# Side-chain changes in a minibinder against a bacterial lumazine-binding protein

The target was a bacterial lumazine-binding protein, or one domain of it: MARCAEPSDYEAVKAVLEIYCKEGAAANVPAVKKAFHEKAVMNGCHAGHGEYVLGPIGALYDLYDEVGAAEGCETHIDVLDIAGDIAVGRVIIKNWHGKDFADYHELMKIDGEWKIVAKIYCEL

The starting minibinder was: GYSDEAIAREVLRRFDLPRPGSNVTVKRLRDIFNRLARRHGLDPDNPAERERIYDMASKIALFILD

Folding the sequences together gives this model.
Amino acid sequence: MARCAEPSDYEAVKAVLEIYCKEGAAANVPAVKKAFHEKAVMNGCHAGHGEYVLGPIGALYDLYDEVGAAEGCETHIDVLDIAGDIAVGRVIIKNWHGKDFADYHELMKIDGEWKIVAKIYCEL
Amino acid sequence: GYSDEAIAREVLRRFDLPRPGSNVTVKRLRDIFNRLARRHGLDPDNPAERERIYDMASKIALFILD
């Protein structure tokens, strides 16, 4: 039988997503990197159907370095599911530099630590 | 080298984005291009490395342009 998720797993996954939300809004790249695995990807879509981002998470770090902190940004986190050493979370982002996004984050527990390994987003 | 206008035009072309003029300037796109080159240790005069700088810059443009 697969390992059941414990309450502490839910808190740990939420804590990782909280780092992304708080430090991402602050454009604090060194801190945001602690939430992501080094091999993580960011894929997403923007307004207009031919506009996609696909690739390594480094694009997010470069973006933060260019635009800086998002004053007035608000976020909401849902830990959707945890199964063994994998998890899915959703983040709703409002007013990030005047834009809204919905994120789904896939996480893995690697060497005892939860890390985001994939972010998929849609500009709303 | 390339002019500021040529750099900005190529960044925007990759996603068929509008010309700068409302909330993003040619200078801002040029500065983004140059900062990416420095941050990633890329030579803008090397064609393959220049292509990578444009790819990175165009992704940023998607987030900052309306």

All structures and outcomes described here were computed, and none was tested by experiment.

## The target helix and its neighbouring strand

With I64L in place, the binder appeared in the prediction to match the running best, at that point the starting design. Either side chain, on binder helix 3, only grazed target Val67, so the branching of this peripheral residue probably mattered little. Ile64 was retained.

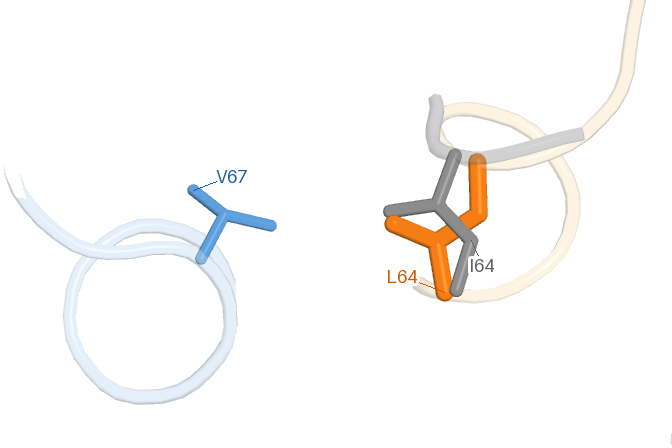
I64L beside target Val67, with the old side chain in gray, the new one in orange and the target in blue. These views use one predicted model apiece and draw its polar contacts as dashes; some don't hold up in repeat predictions, and the text doesn't count them.

R35N, when compared with the running best, produced tighter predicted binding and was carried forward. Arg35, on binder helix 2, had formed a salt bridge with target Glu66, whereas asparagine hydrogen-bonded to that glutamate and lay against it. A short amide may have suited this spot on the target helix because it kept a polar contact without having to immobilise a long, flexible chain.

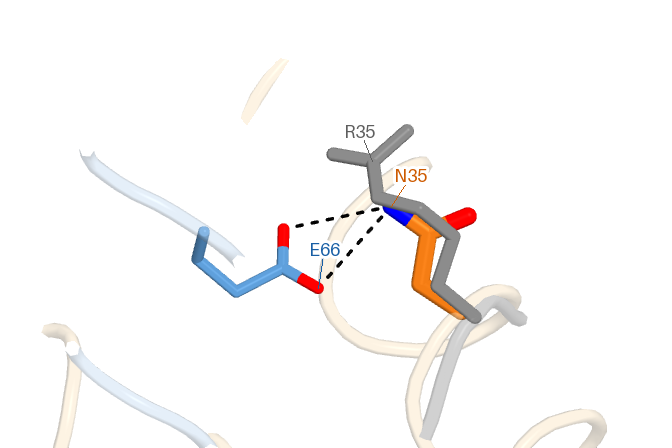
R35N beside target Glu66.

According to the structural model, F15Y left binding unaffected, and it was not adopted. Both rings rested on target Glu51 from a binder loop, and tyrosine added a hydrogen bond to the backbone of target Tyr52. Elsewhere, binder Arg39 lost its salt bridge with target Asp62.

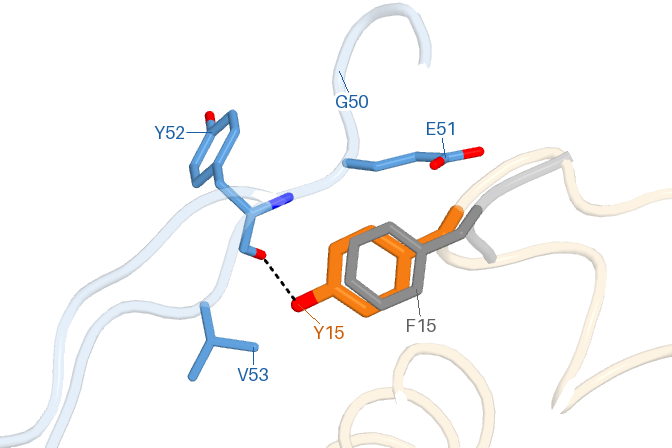
F15Y with target Gly50, Glu51, Tyr52 and Val53.

## The aromatic pocket and the outlying positions

All told, the F15Y+R28Y+M56F+F63W variant was predicted to bind far more weakly than the running best and was discarded. It could not be placed reliably on the target. Binder Arg28 and Met56 had been marginal contacts, but Phe63, on helix 3, had sat among target His46, Leu63, Trp96, Phe101 and Tyr121. Tryptophan may have been too bulky for this largely aromatic pocket, although that change was not isolated.

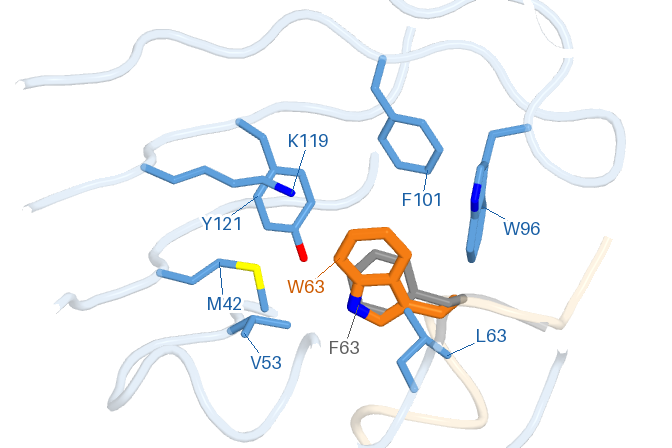
F63W among target residues including Leu63, Trp96, Phe101 and Tyr121.

The R13A+D16G+K27L+R38A variant's modelled engagement with the target likely faded, so the running best stood. None of these binder positions held a stable target contact before or after, and binder Leu62 even gained a backbone hydrogen bond to target His46. The contacts did not explain the loss, though removing charged side chains and introducing a flexible glycine might have unsettled the binder's fold.

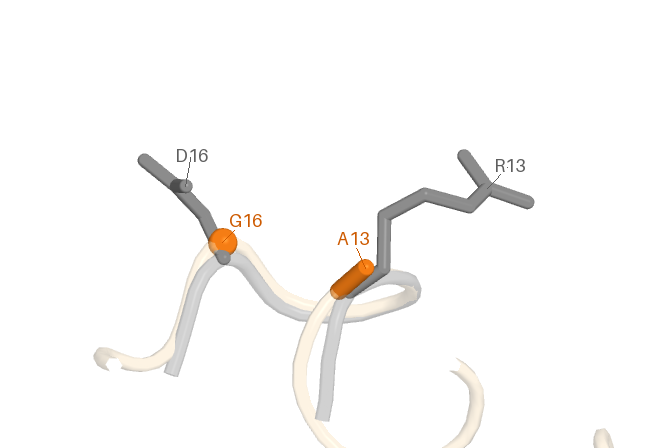
R13A and D16G, with no target residue near enough to draw.

When R28N+R39A+L62M+F63I was applied, predicted binding weakened sharply, no dependable complex emerged, and the variant was dropped. Binder Arg39 had formed salt bridges with target Asp62, Asp65 and Glu66, which alanine could not supply. Binder Leu62 had leaned on target His46 and Glu51, and the adjacent Phe63 gave up its flat ring for a smaller, branched side chain. Lost charge pairing and poorer pocket filling were both plausible causes.

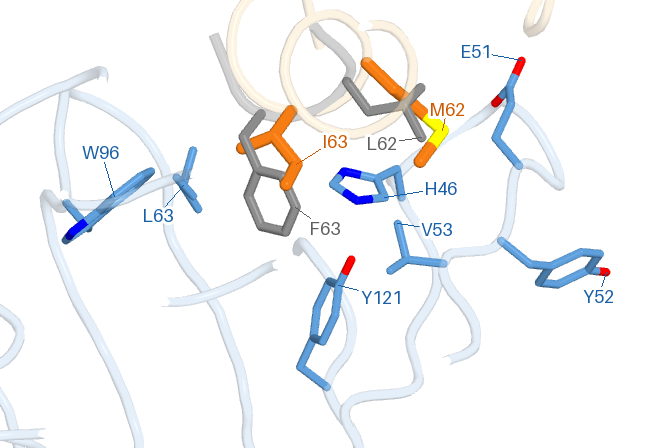
F63I and L62M laid onto the earlier design's pose, near target His46, Glu51, Leu63, Trp96 and Tyr121.

With R13A alone in place, the binder was predicted to match the running best, and Arg13 stayed. Neither residue at this helix 1 position engaged the target consistently. The earlier loss involving R13A therefore probably depended on its companion changes.

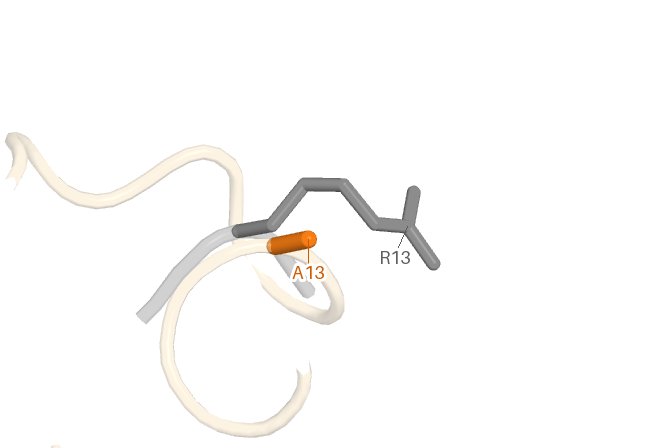
R13A, with no target residue in range.

R14K+R19E+V24A+D55E produced tighter computed binding and became the running best. Binder positions 14 and 19 lay in a loop, 24 on helix 2 and 55 on helix 3, and none made a lasting target contact in either form. An indirect effect on the binder's shape or charge distribution was possible, but no single change could be credited.

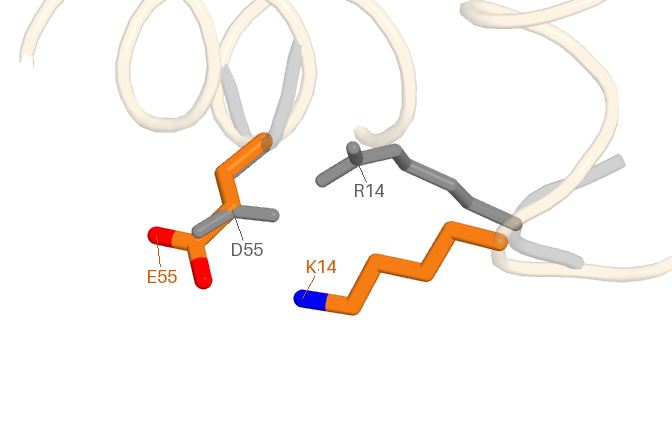
R14K and D55E, with no target residue close enough to show.

According to the model, the reversal E55D left binding unaffected, so Glu55 remained. Neither acidic side chain on binder helix 3 had a regular partner on the target. This suggested that the preceding gain had not required D55E.

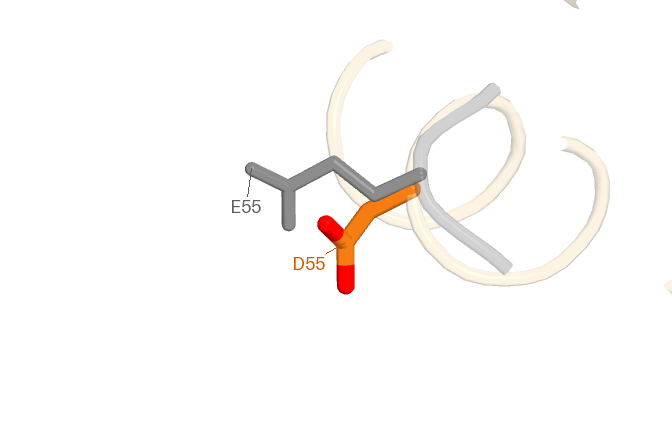
E55D, with no target residue nearby.

## The binder's tail and the rim of the interface

Overall, the L36H+H40V+L65V+D66A variant was expected to bind far more weakly than the running best and was set aside. Its position on the target was unresolved. On binder helix 2, Leu36 and His40 had both pressed against target Asp62, with His40 also hydrogen-bonding to it. In the binder's tail, Leu65 had brushed target Lys99, and Asp66 had formed a salt bridge with that lysine. Valine at 40 and alanine at 66 could not make these polar interactions, which may have contributed to the loss.

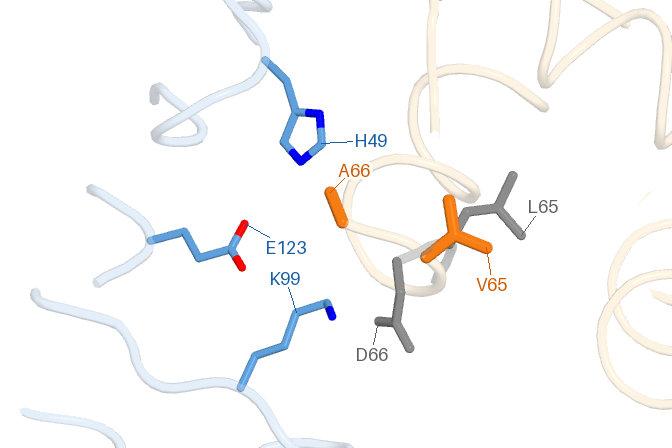
D66A and L65V with target His49, Lys99 and Glu123.

The E10S+K14P+D16G+L65F variant's predicted engagement likely declined, and it was not kept. Binder positions 10, on helix 1, and 14 still lacked a settled target contact, while Gly16 now skimmed target Glu51. Residue 65 traded a faint contact with target Lys99 for one with His49, and binder Ile64 settled against target Val67. These small shifts offered no clear explanation, but proline and glycine might have distorted the loop carrying binder Phe15.

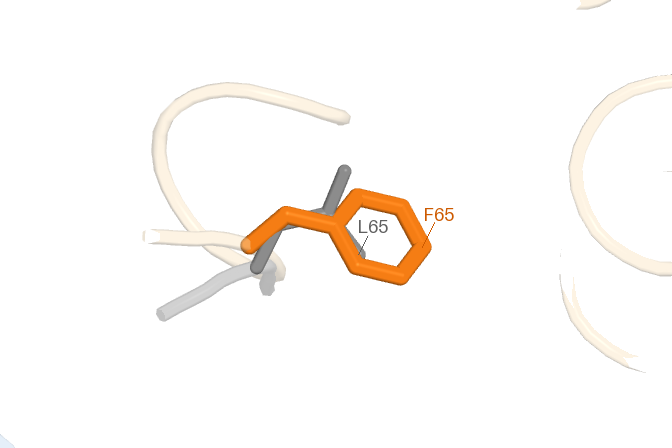
L65F in the combined variant, with no target residue near enough to draw.

When L65F was applied alone, computed binding persisted essentially unchanged, and Leu65 was retained. The light touch of this tail residue on target Lys99 disappeared, while binder Ile64 again met target Val67. The previous step's loss thus seemed to involve its other changes.

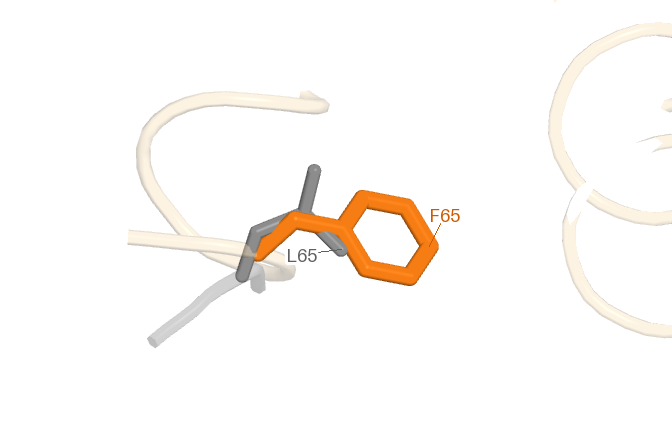
L65F alone, with no target residue in range.

## The strand edge, helix 3 and the binder's loops

With F15Y in place on this newer background, the binder again appeared in the model to match the running best, and Phe15 stayed. Tyrosine preserved the contact with target Glu51 and once more bonded to the backbone of target Tyr52. Such a hydrogen bond may do little more than replace one made with water.

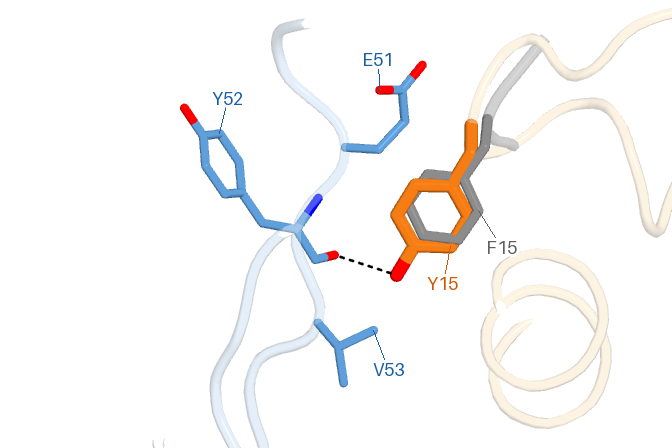
F15Y with target Glu51, Tyr52 and Val53.

R28F+K59H+I60D+F63H, compared with the running best, produced much looser predicted binding and was rejected. No trustworthy arrangement of the complex was found. Binder Arg28 had only brushed the target helix, but Lys59 had lain against target Val53 and hydrogen-bonded to the backbone of Leu54. Binder Ile60 had covered target Asp62, Leu63 and Glu66, where an aspartate would probably be repelled, and histidine at binder position 63 offered the pocket a smaller, more polar ring. These effects could not be separated.

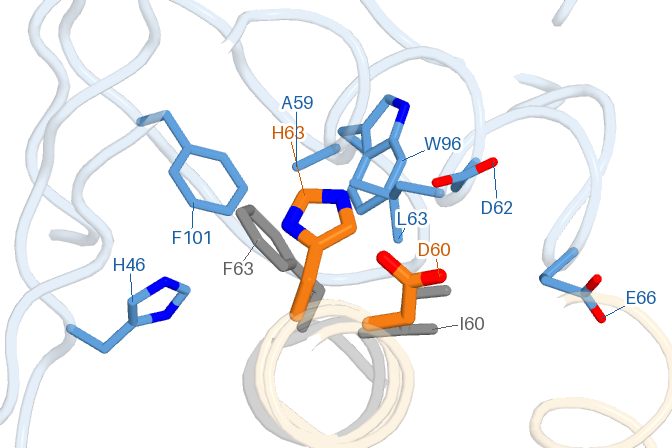
F63H and I60D laid onto the earlier design's pose, near target His46, Asp62, Leu63, Glu66, Trp96 and Phe101.

According to the structural model, H40Y+M56Y+L62A+F63M greatly decreased binding, leaving the running best in place. The variant had no well-defined bound position. Tyrosines replaced binder His40, which had hydrogen-bonded to target Asp62, and Met56, which had scarcely reached it. Alanine removed most of the binder Leu62 side chain, by then resting on target His46 and His49, and methionine replaced the pocket-filling ring. Every variant lacking Phe63 had fared very poorly, though always with other changes present.

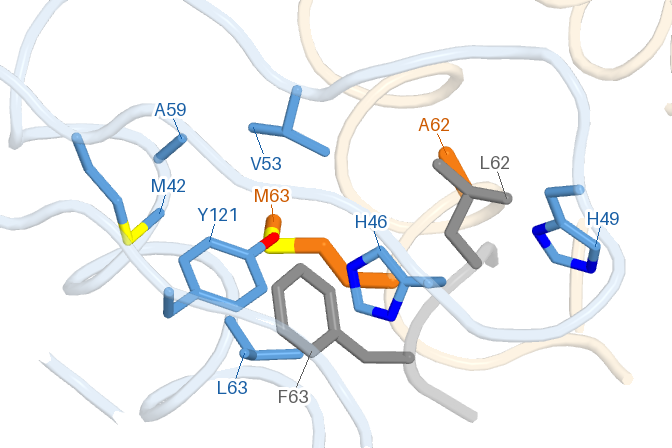
F63M and L62A with target residues including His46, His49, Leu63 and Tyr121.

All told, the N46D variant was predicted to bind no differently from the running best and was not adopted. This binder loop position had no persistent target contact as either amide or acid, which probably explained why the added charge was tolerated.

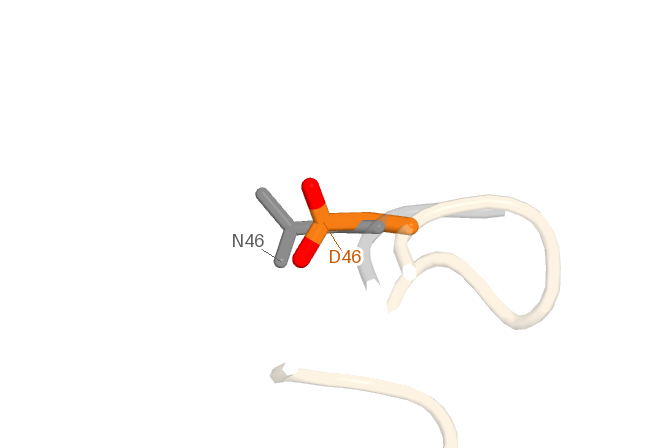
N46D, with no target residue close enough to show.

## The interface as a whole

The best design overall carried R14K+R19E+V24A+R35N+D55E. It was predicted to bind better than the starting design, through a confidently modelled interface.

Its sequence was: GYSDEAIAREVLRKFDLPEPGSNATVKRLRDIFNNLARRHGLDPDNPAERERIYEMASKIALFILD

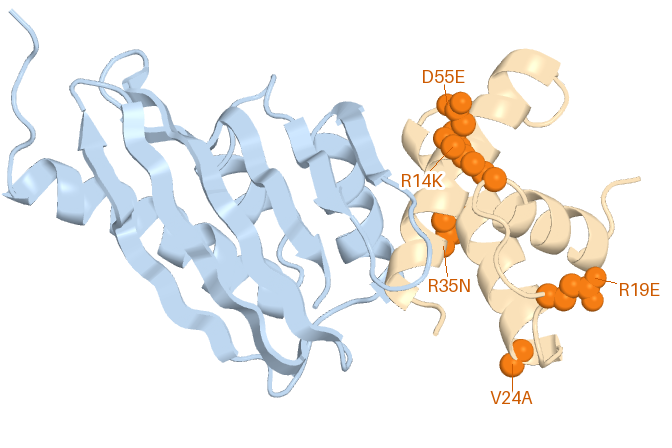
The final complex, with the target in pale blue, the binder in pale orange and the side chains that differ from the start as orange spheres.

The predictions favored a binder that presented hydrophobic side chains from helix 3: phenylalanine at 63 in the target's aromatic pocket, isoleucine at 60 against the target helix, and leucine at 62 beside target His46 and His49. Along the target's acidic helix, they favored a positive Arg39, a hydrogen-bonding His40 and aliphatic Ile32 and Leu36, with asparagine rather than arginine at 35 facing target Glu66. At the rim, binder Lys59 held the target strand, Phe15 and Leu17 rested on target Glu51 and His49 respectively, and binder Asp66 paired with target Lys99. Of these preferences, only Asn35 was established by a single change, and the rest were inferred from contacts or combined changes.

The predictions disfavored combinations that replaced binder Phe63, stripped polar partners from the target's acidic helix, placed an acid at binder position 60 or put glycine at 16. They gave no reason to add a hydroxyl at binder position 15, alter the branching at 64 or enlarge residue 65.